Student: The target is a bacterial HicB-like antitoxin domain-containing protein.

Target sequence: MRDLRQYPFEIHPLSDDDGGGYLISFPDFSECISDGETVEEAIQNGQDALAETIAALESIGQPVPEPGSGGDYSGKFIQRVPKSLHARLAARAKQEGVSMNSLVISFLSESLGKRETA

Starting antibody Fv, with heavy (HC) and light (LC) chains each numbered sequentially: VH: EVQLVESGGGLVKPGGSLRLSCAASGFFLSSHAMHWVRQTPEKRLEWVATIKPSSGKKYFPDSVKGRFTISRDNAKNSLYLQMNSLRAEDTAVYYCARSGFSRDYYYLWIMDVWGQGTTVTVSS VL: DIVMTQTPLSLSVTPGQPASISCKSSQRLLSSRGNNRLNWYLQKPGQSPQLLIYYASNRASGVPDRFSGSGSGTDFTLKISRVEAEDVGVYYCMQSTQTPPTFGGGTKVEIK

Tutor: All structures and binding effects here are computed predictions, not laboratory measurements.

Student: I only have budget for variants that improve binding. Does the first step, HC P53L with LC T97L, qualify?

Tutor: It qualifies; predicted binding goes up. In CDR-H2, HC P53 rests against target D35 alone, while leucine reaches along the target strand from I33 to D35. LC 97, in CDR-L3, only grazes target D17 either way. Broader packing is a plausible cause, though the edits come as a pair. Both enter the working design.

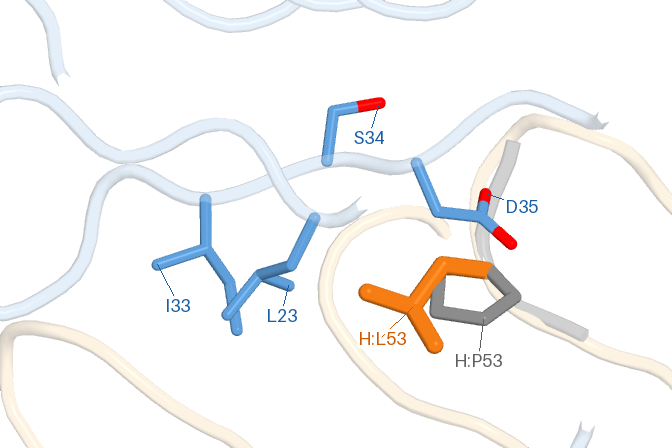
HC P53L beside target I33, S34 and D35, with the old side chain gray, the new one orange and target residues blue. Here and below, any dashes link polar atoms that lie close in one sampled model; the text counts only contacts that most of the models share.

Student: Does HC Y106I with LC S32N enhance binding?

Tutor: No, predicted binding is essentially unaltered. At HC 106, in CDR-H3, isoleucine meets target L14 and L23 as tyrosine does, so it may supply enough hydrophobic surface. In CDR-L1, LC N32 keeps the backbone hydrogen bond to target D17 but loses the one from serine's side chain. Neither edit is kept.

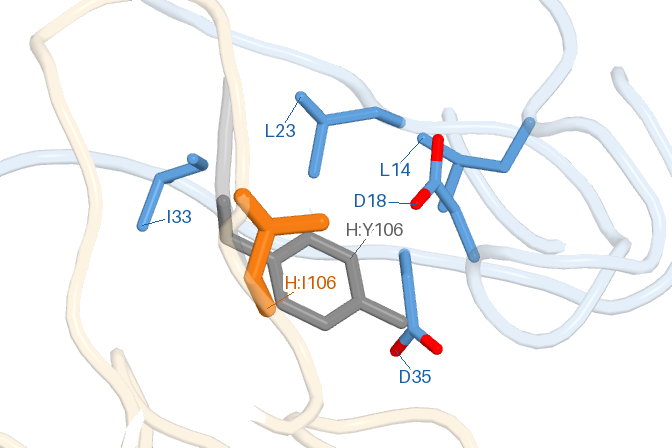
HC Y106I with target L14, L23 and I33.

Student: Does HC K52I make the binder stickier?

Tutor: No, it is predicted to be far less sticky. This CDR-H2 lysine forms salt bridges with target D35 and E37 and hydrogen bonds to the backbone of G19 and G20. Isoleucine's side chain can do neither, which probably explains the loss, although the variant cannot be placed reliably on the target. Lysine stays.

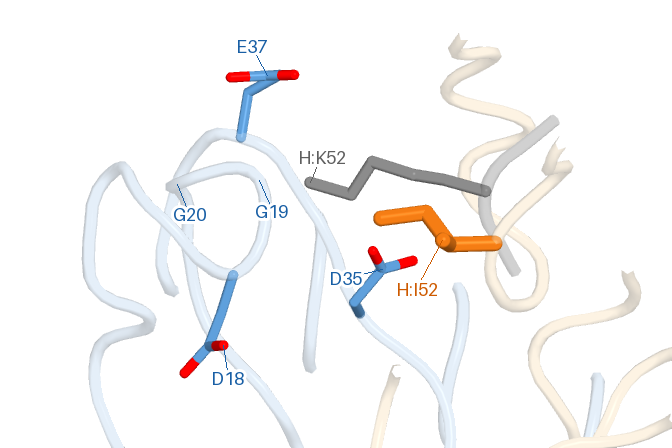
HC K52I with target G19, G20, D35 and E37.

Student: Does HC L53P with HC F101Y reduce affinity?

Tutor: Yes, modelled affinity decreases. Restoring proline leaves only glancing contact with target S34 and D35. In CDR-H3, HC F101 lies against target E31 and I33, whereas the tyrosine here finds no lasting partner. Both sites lose packing, so this step cannot apportion blame. Both edits are dropped.

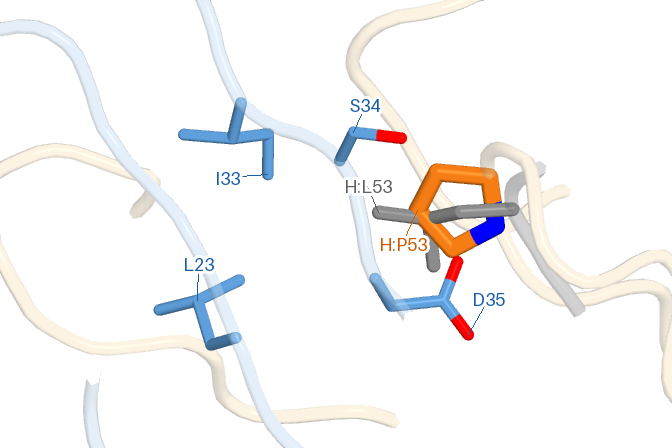
HC L53P with target I33, S34 and D35.

Student: Does HC L53I earn a place in my budget?

Tutor: It doesn't; predicted binding is flat. Isoleucine still covers target I33 and S34. Around target D35, its own packing and a hydrogen bond from HC S55 go, while HC K52 gains contact. Either hydrophobic side chain seems to suit this strand, and the working design keeps leucine.

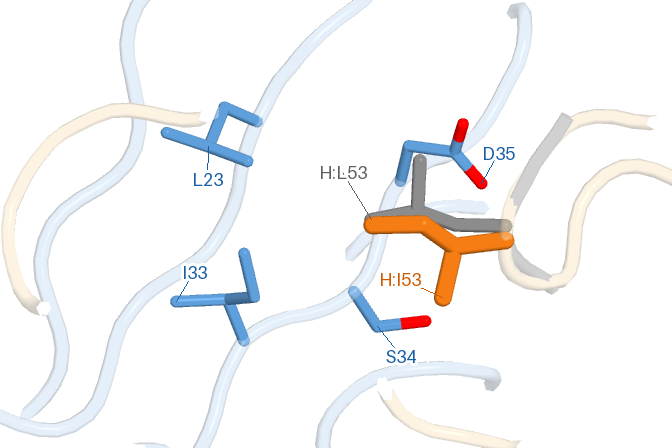
HC L53I with target I33, S34 and D35.

Student: Does HC F101Y alone enhance binding?

Tutor: No, computed binding is about the same, so phenylalanine stays. Both rings sit against target E31 and I33, and the hydroxyl adds no evident bond. This suggests that the earlier paired loss comes from the proline, or from the combination.

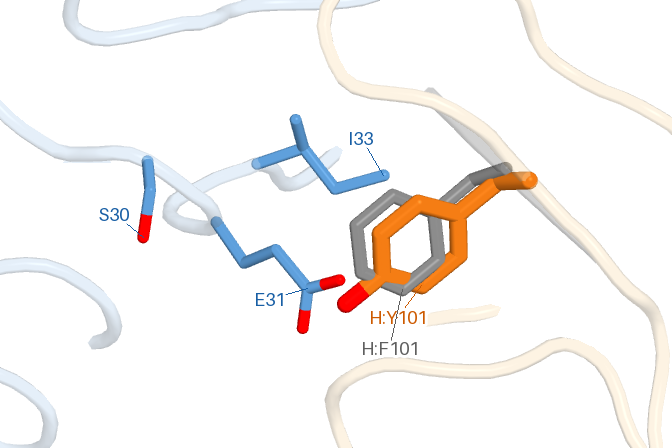
HC F101Y with target S30, E31 and I33.

Student: Do HC L53I, F101Y and Y106W, together with LC R37E, make it stickier?

Tutor: No, less sticky in the prediction, and none is kept. There is no trustworthy bound structure, so the new contacts are unknown. LC R37, in CDR-L1, normally forms a salt bridge with target D18 and bonds to the backbone of D17, and that acidic loop would likely repel glutamate. The first two edits are neutral alone, but the bulky tryptophan could also contribute.

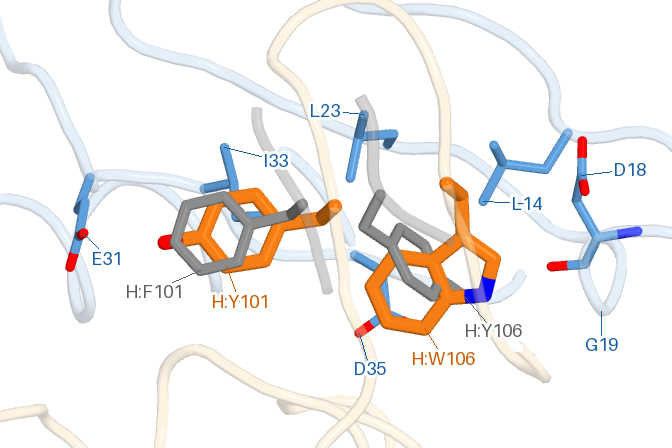
HC Y106W and F101Y laid onto the earlier design's pose, with target L14, L23, E31 and I33.

Student: Does HC S54A reduce affinity?

Tutor: No, predicted affinity increases, and alanine joins the working design. This CDR-H2 position keeps its backbone hydrogen bond to target D35 and its contact with N45, while giving up a hydrogen bond to S34. The contacts don't explain the gain; perhaps that bond fails to repay the cost of stripping water from serine's hydroxyl.

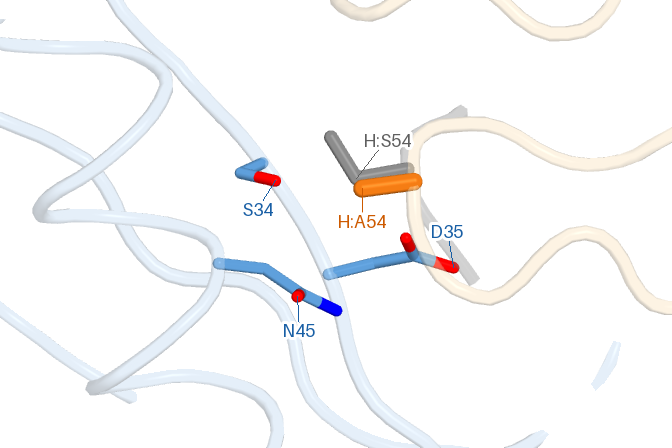
HC S54A with target S34, D35 and N45.

Student: Does HC L29F with LC A60D qualify for my budget?

Tutor: It does; computed binding goes up, and both carry forward. Neither HC 29 in CDR-H1 nor LC 60 in CDR-L2 consistently touches the target, before or after. Elsewhere, HC F28 gains contact with target E31, and HC K57 forms a salt bridge with target E37. The effect may be indirect, through loop positioning, and neither edit can take sole credit.

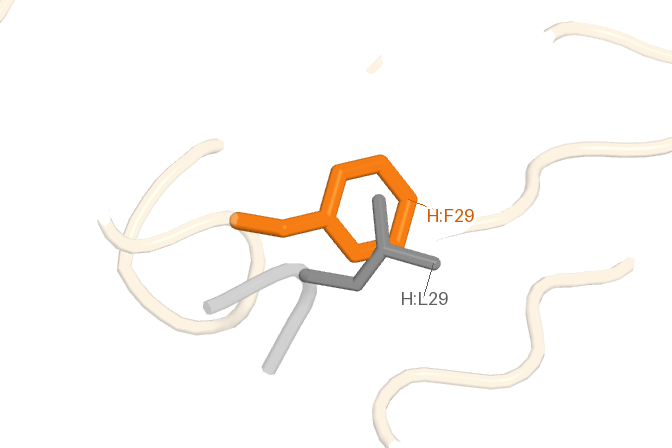
HC L29F, with no target residue near enough to draw.

Student: Does HC Y106V with LC R37I enhance binding?

Tutor: No, it greatly reduces predicted binding. HC Y106 now spans target L14, L23 and I33, but the smaller valine reaches only L23. LC I37 loses the salt bridge to target D18, and LC S32 loses its hydrogen bonds to D17. Weakening both hydrophobic and polar contacts probably explains the drop. The working design is unchanged.

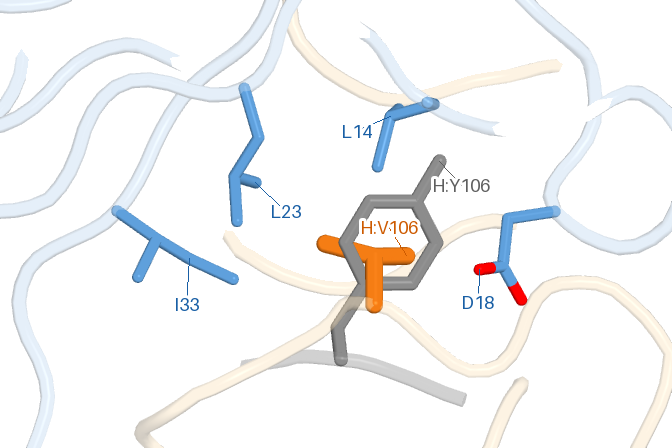
HC Y106V with target L14, D18, L23 and I33.

Student: Is the binder stickier with HC F101Y and LC R33K?

Tutor: No, it is modelled as about equally sticky. Tyrosine retains the ring contacts with target E31 and I33. In CDR-L1, LC R33 only brushes target D18, and lysine brushes S15 and D18. HC S31 gains a hydrogen bond to the backbone of target I33 while HC K57 loses its salt bridge, possibly an even trade. The pair is set aside.

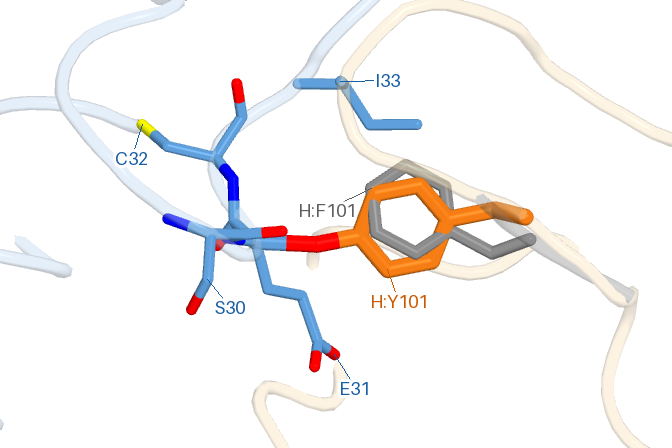
HC F101Y with target E31, C32 and I33.

Student: Does combining HC F101Y, Y106F and Y107L with LC R33K reduce affinity?

Tutor: No, predicted affinity increases, and all four enter the working design. HC F101Y and LC R33K are neutral as a pair, which points toward the two additions. HC F106 keeps its contacts with target L14, L23 and I33, a greasy patch that may prefer a ring without a hydroxyl. Neighbouring HC 107 has no stable target contact either way. HC H32 also gains contact with target E31, and HC D104 no longer sits near the like-charged target E10. The contributions of HC 106 and 107 cannot be separated.

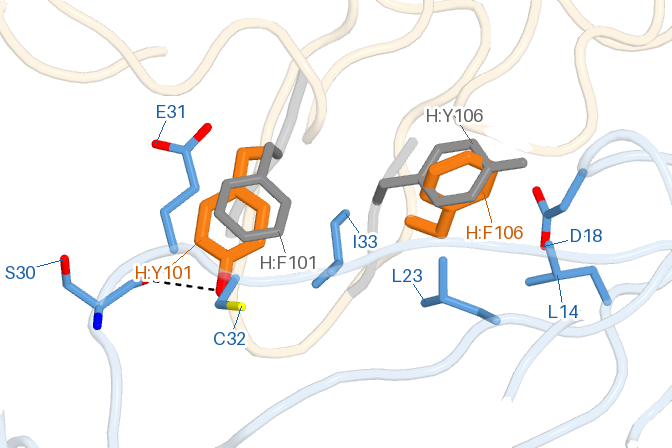
HC Y106F and F101Y with target L14, L23, E31 and I33.

Student: Is HC F106S worth my budget?

Tutor: It isn't; expected binding goes down. Small, polar serine leaves target L14, L23 and I33 and merely skims D18, while HC K52 loses its salt bridge to E37. New contacts from HC Y101 and R103 apparently cannot compensate. Phenylalanine stays.

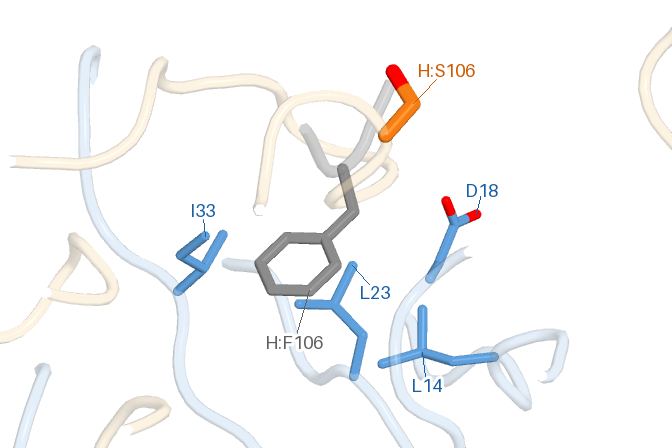
HC F106S with target L14, D18, L23 and I33.

Student: Does HC A54V with HC Y101T enhance binding?

Tutor: No, predicted binding falls steeply, and neither is kept. Valine preserves alanine's contacts with target D35 and N45. Threonine loses the ring's contact with target I33 and hardly reaches E31, and HC F28 and H32 lose packing too. The missing ring is the visible suspect, but valine's extra bulk cannot be excluded.

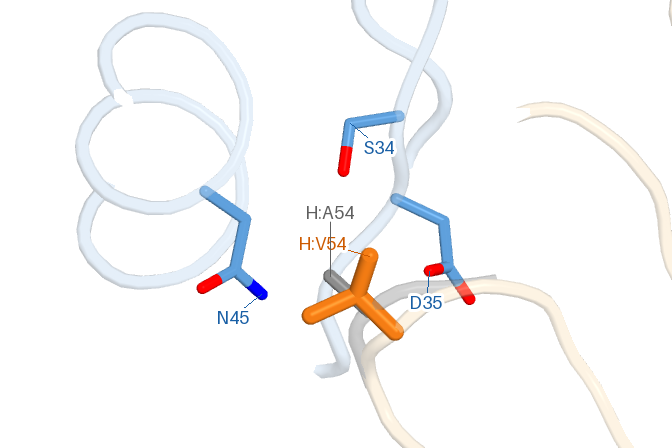
HC A54V with target S34, D35 and N45.

Student: Does HC A54P make it stickier?

Tutor: No, far less sticky by prediction, so alanine stays. Proline still touches target N45, but the backbone hydrogen bond to D35 disappears. Proline has no amide hydrogen to donate and restricts loop shape, which likely accounts for the loss.

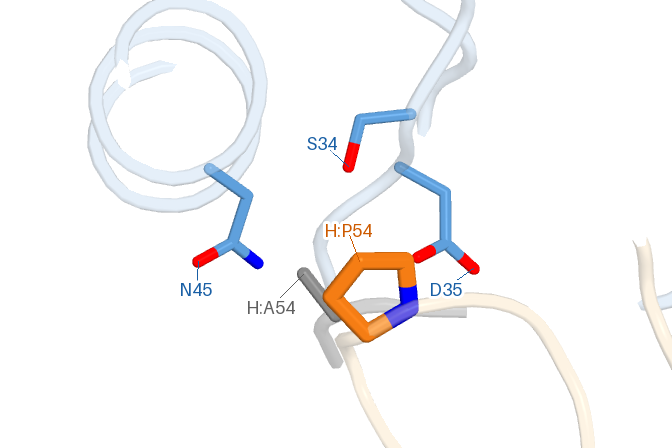
HC A54P with target S34, D35 and N45.

Student: Which design is best overall?

Tutor: The working design, carrying HC L29F, P53L, S54A, F101Y, Y106F and Y107L, plus LC R33K, A60D and T97L. It is predicted to bind far better than the start, with moderate confidence in its modelled interface.

Final sequence: VH: EVQLVESGGGLVKPGGSLRLSCAASGFFFSSHAMHWVRQTPEKRLEWVATIKLASGKKYFPDSVKGRFTISRDNAKNSLYLQMNSLRAEDTAVYYCARSGYSRDYFLLWIMDVWGQGTTVTVSS VL: DIVMTQTPLSLSVTPGQPASISCKSSQRLLSSKGNNRLNWYLQKPGQSPQLLIYYASNRDSGVPDRFSGSGSGTDFTLKISRVEAEDVGVYYCMQSLQTPPTFGGGTKVEIK

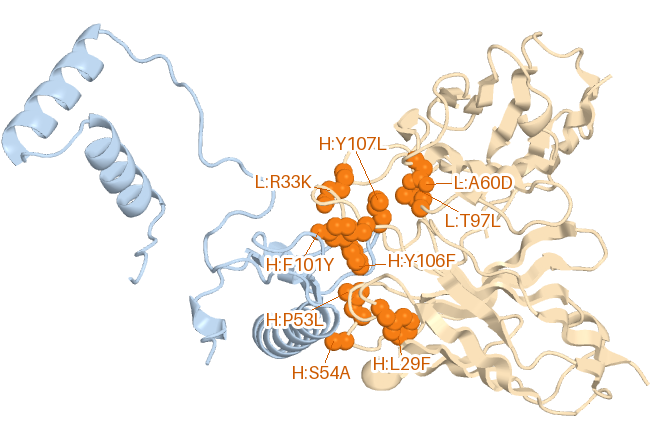
The whole final complex, with the target pale blue, the binder pale orange and side chains that differ from the start as orange spheres.

Student: What does this target want from a binder?

Tutor: The predictions favor hydrophobic packing flanked by positive charges that meet the target's acids. They favor leucine or isoleucine at HC 53 along the target's I33 strand, and phenylalanine or tyrosine at HC 101 against E31 and I33. HC 106 needs a sizeable hydrophobic side chain, such as phenylalanine, over target L14 and L23. At HC 54 they favor alanine, with its backbone free to bond to target D35.

They also favor keeping HC K52 opposite target D35 and E37, and LC R37 opposite D18, though the evidence for that arginine comes only from combined edits. They disfavor removing those charges, placing proline at HC 54, or using small side chains at HC 106 and, probably, HC 101.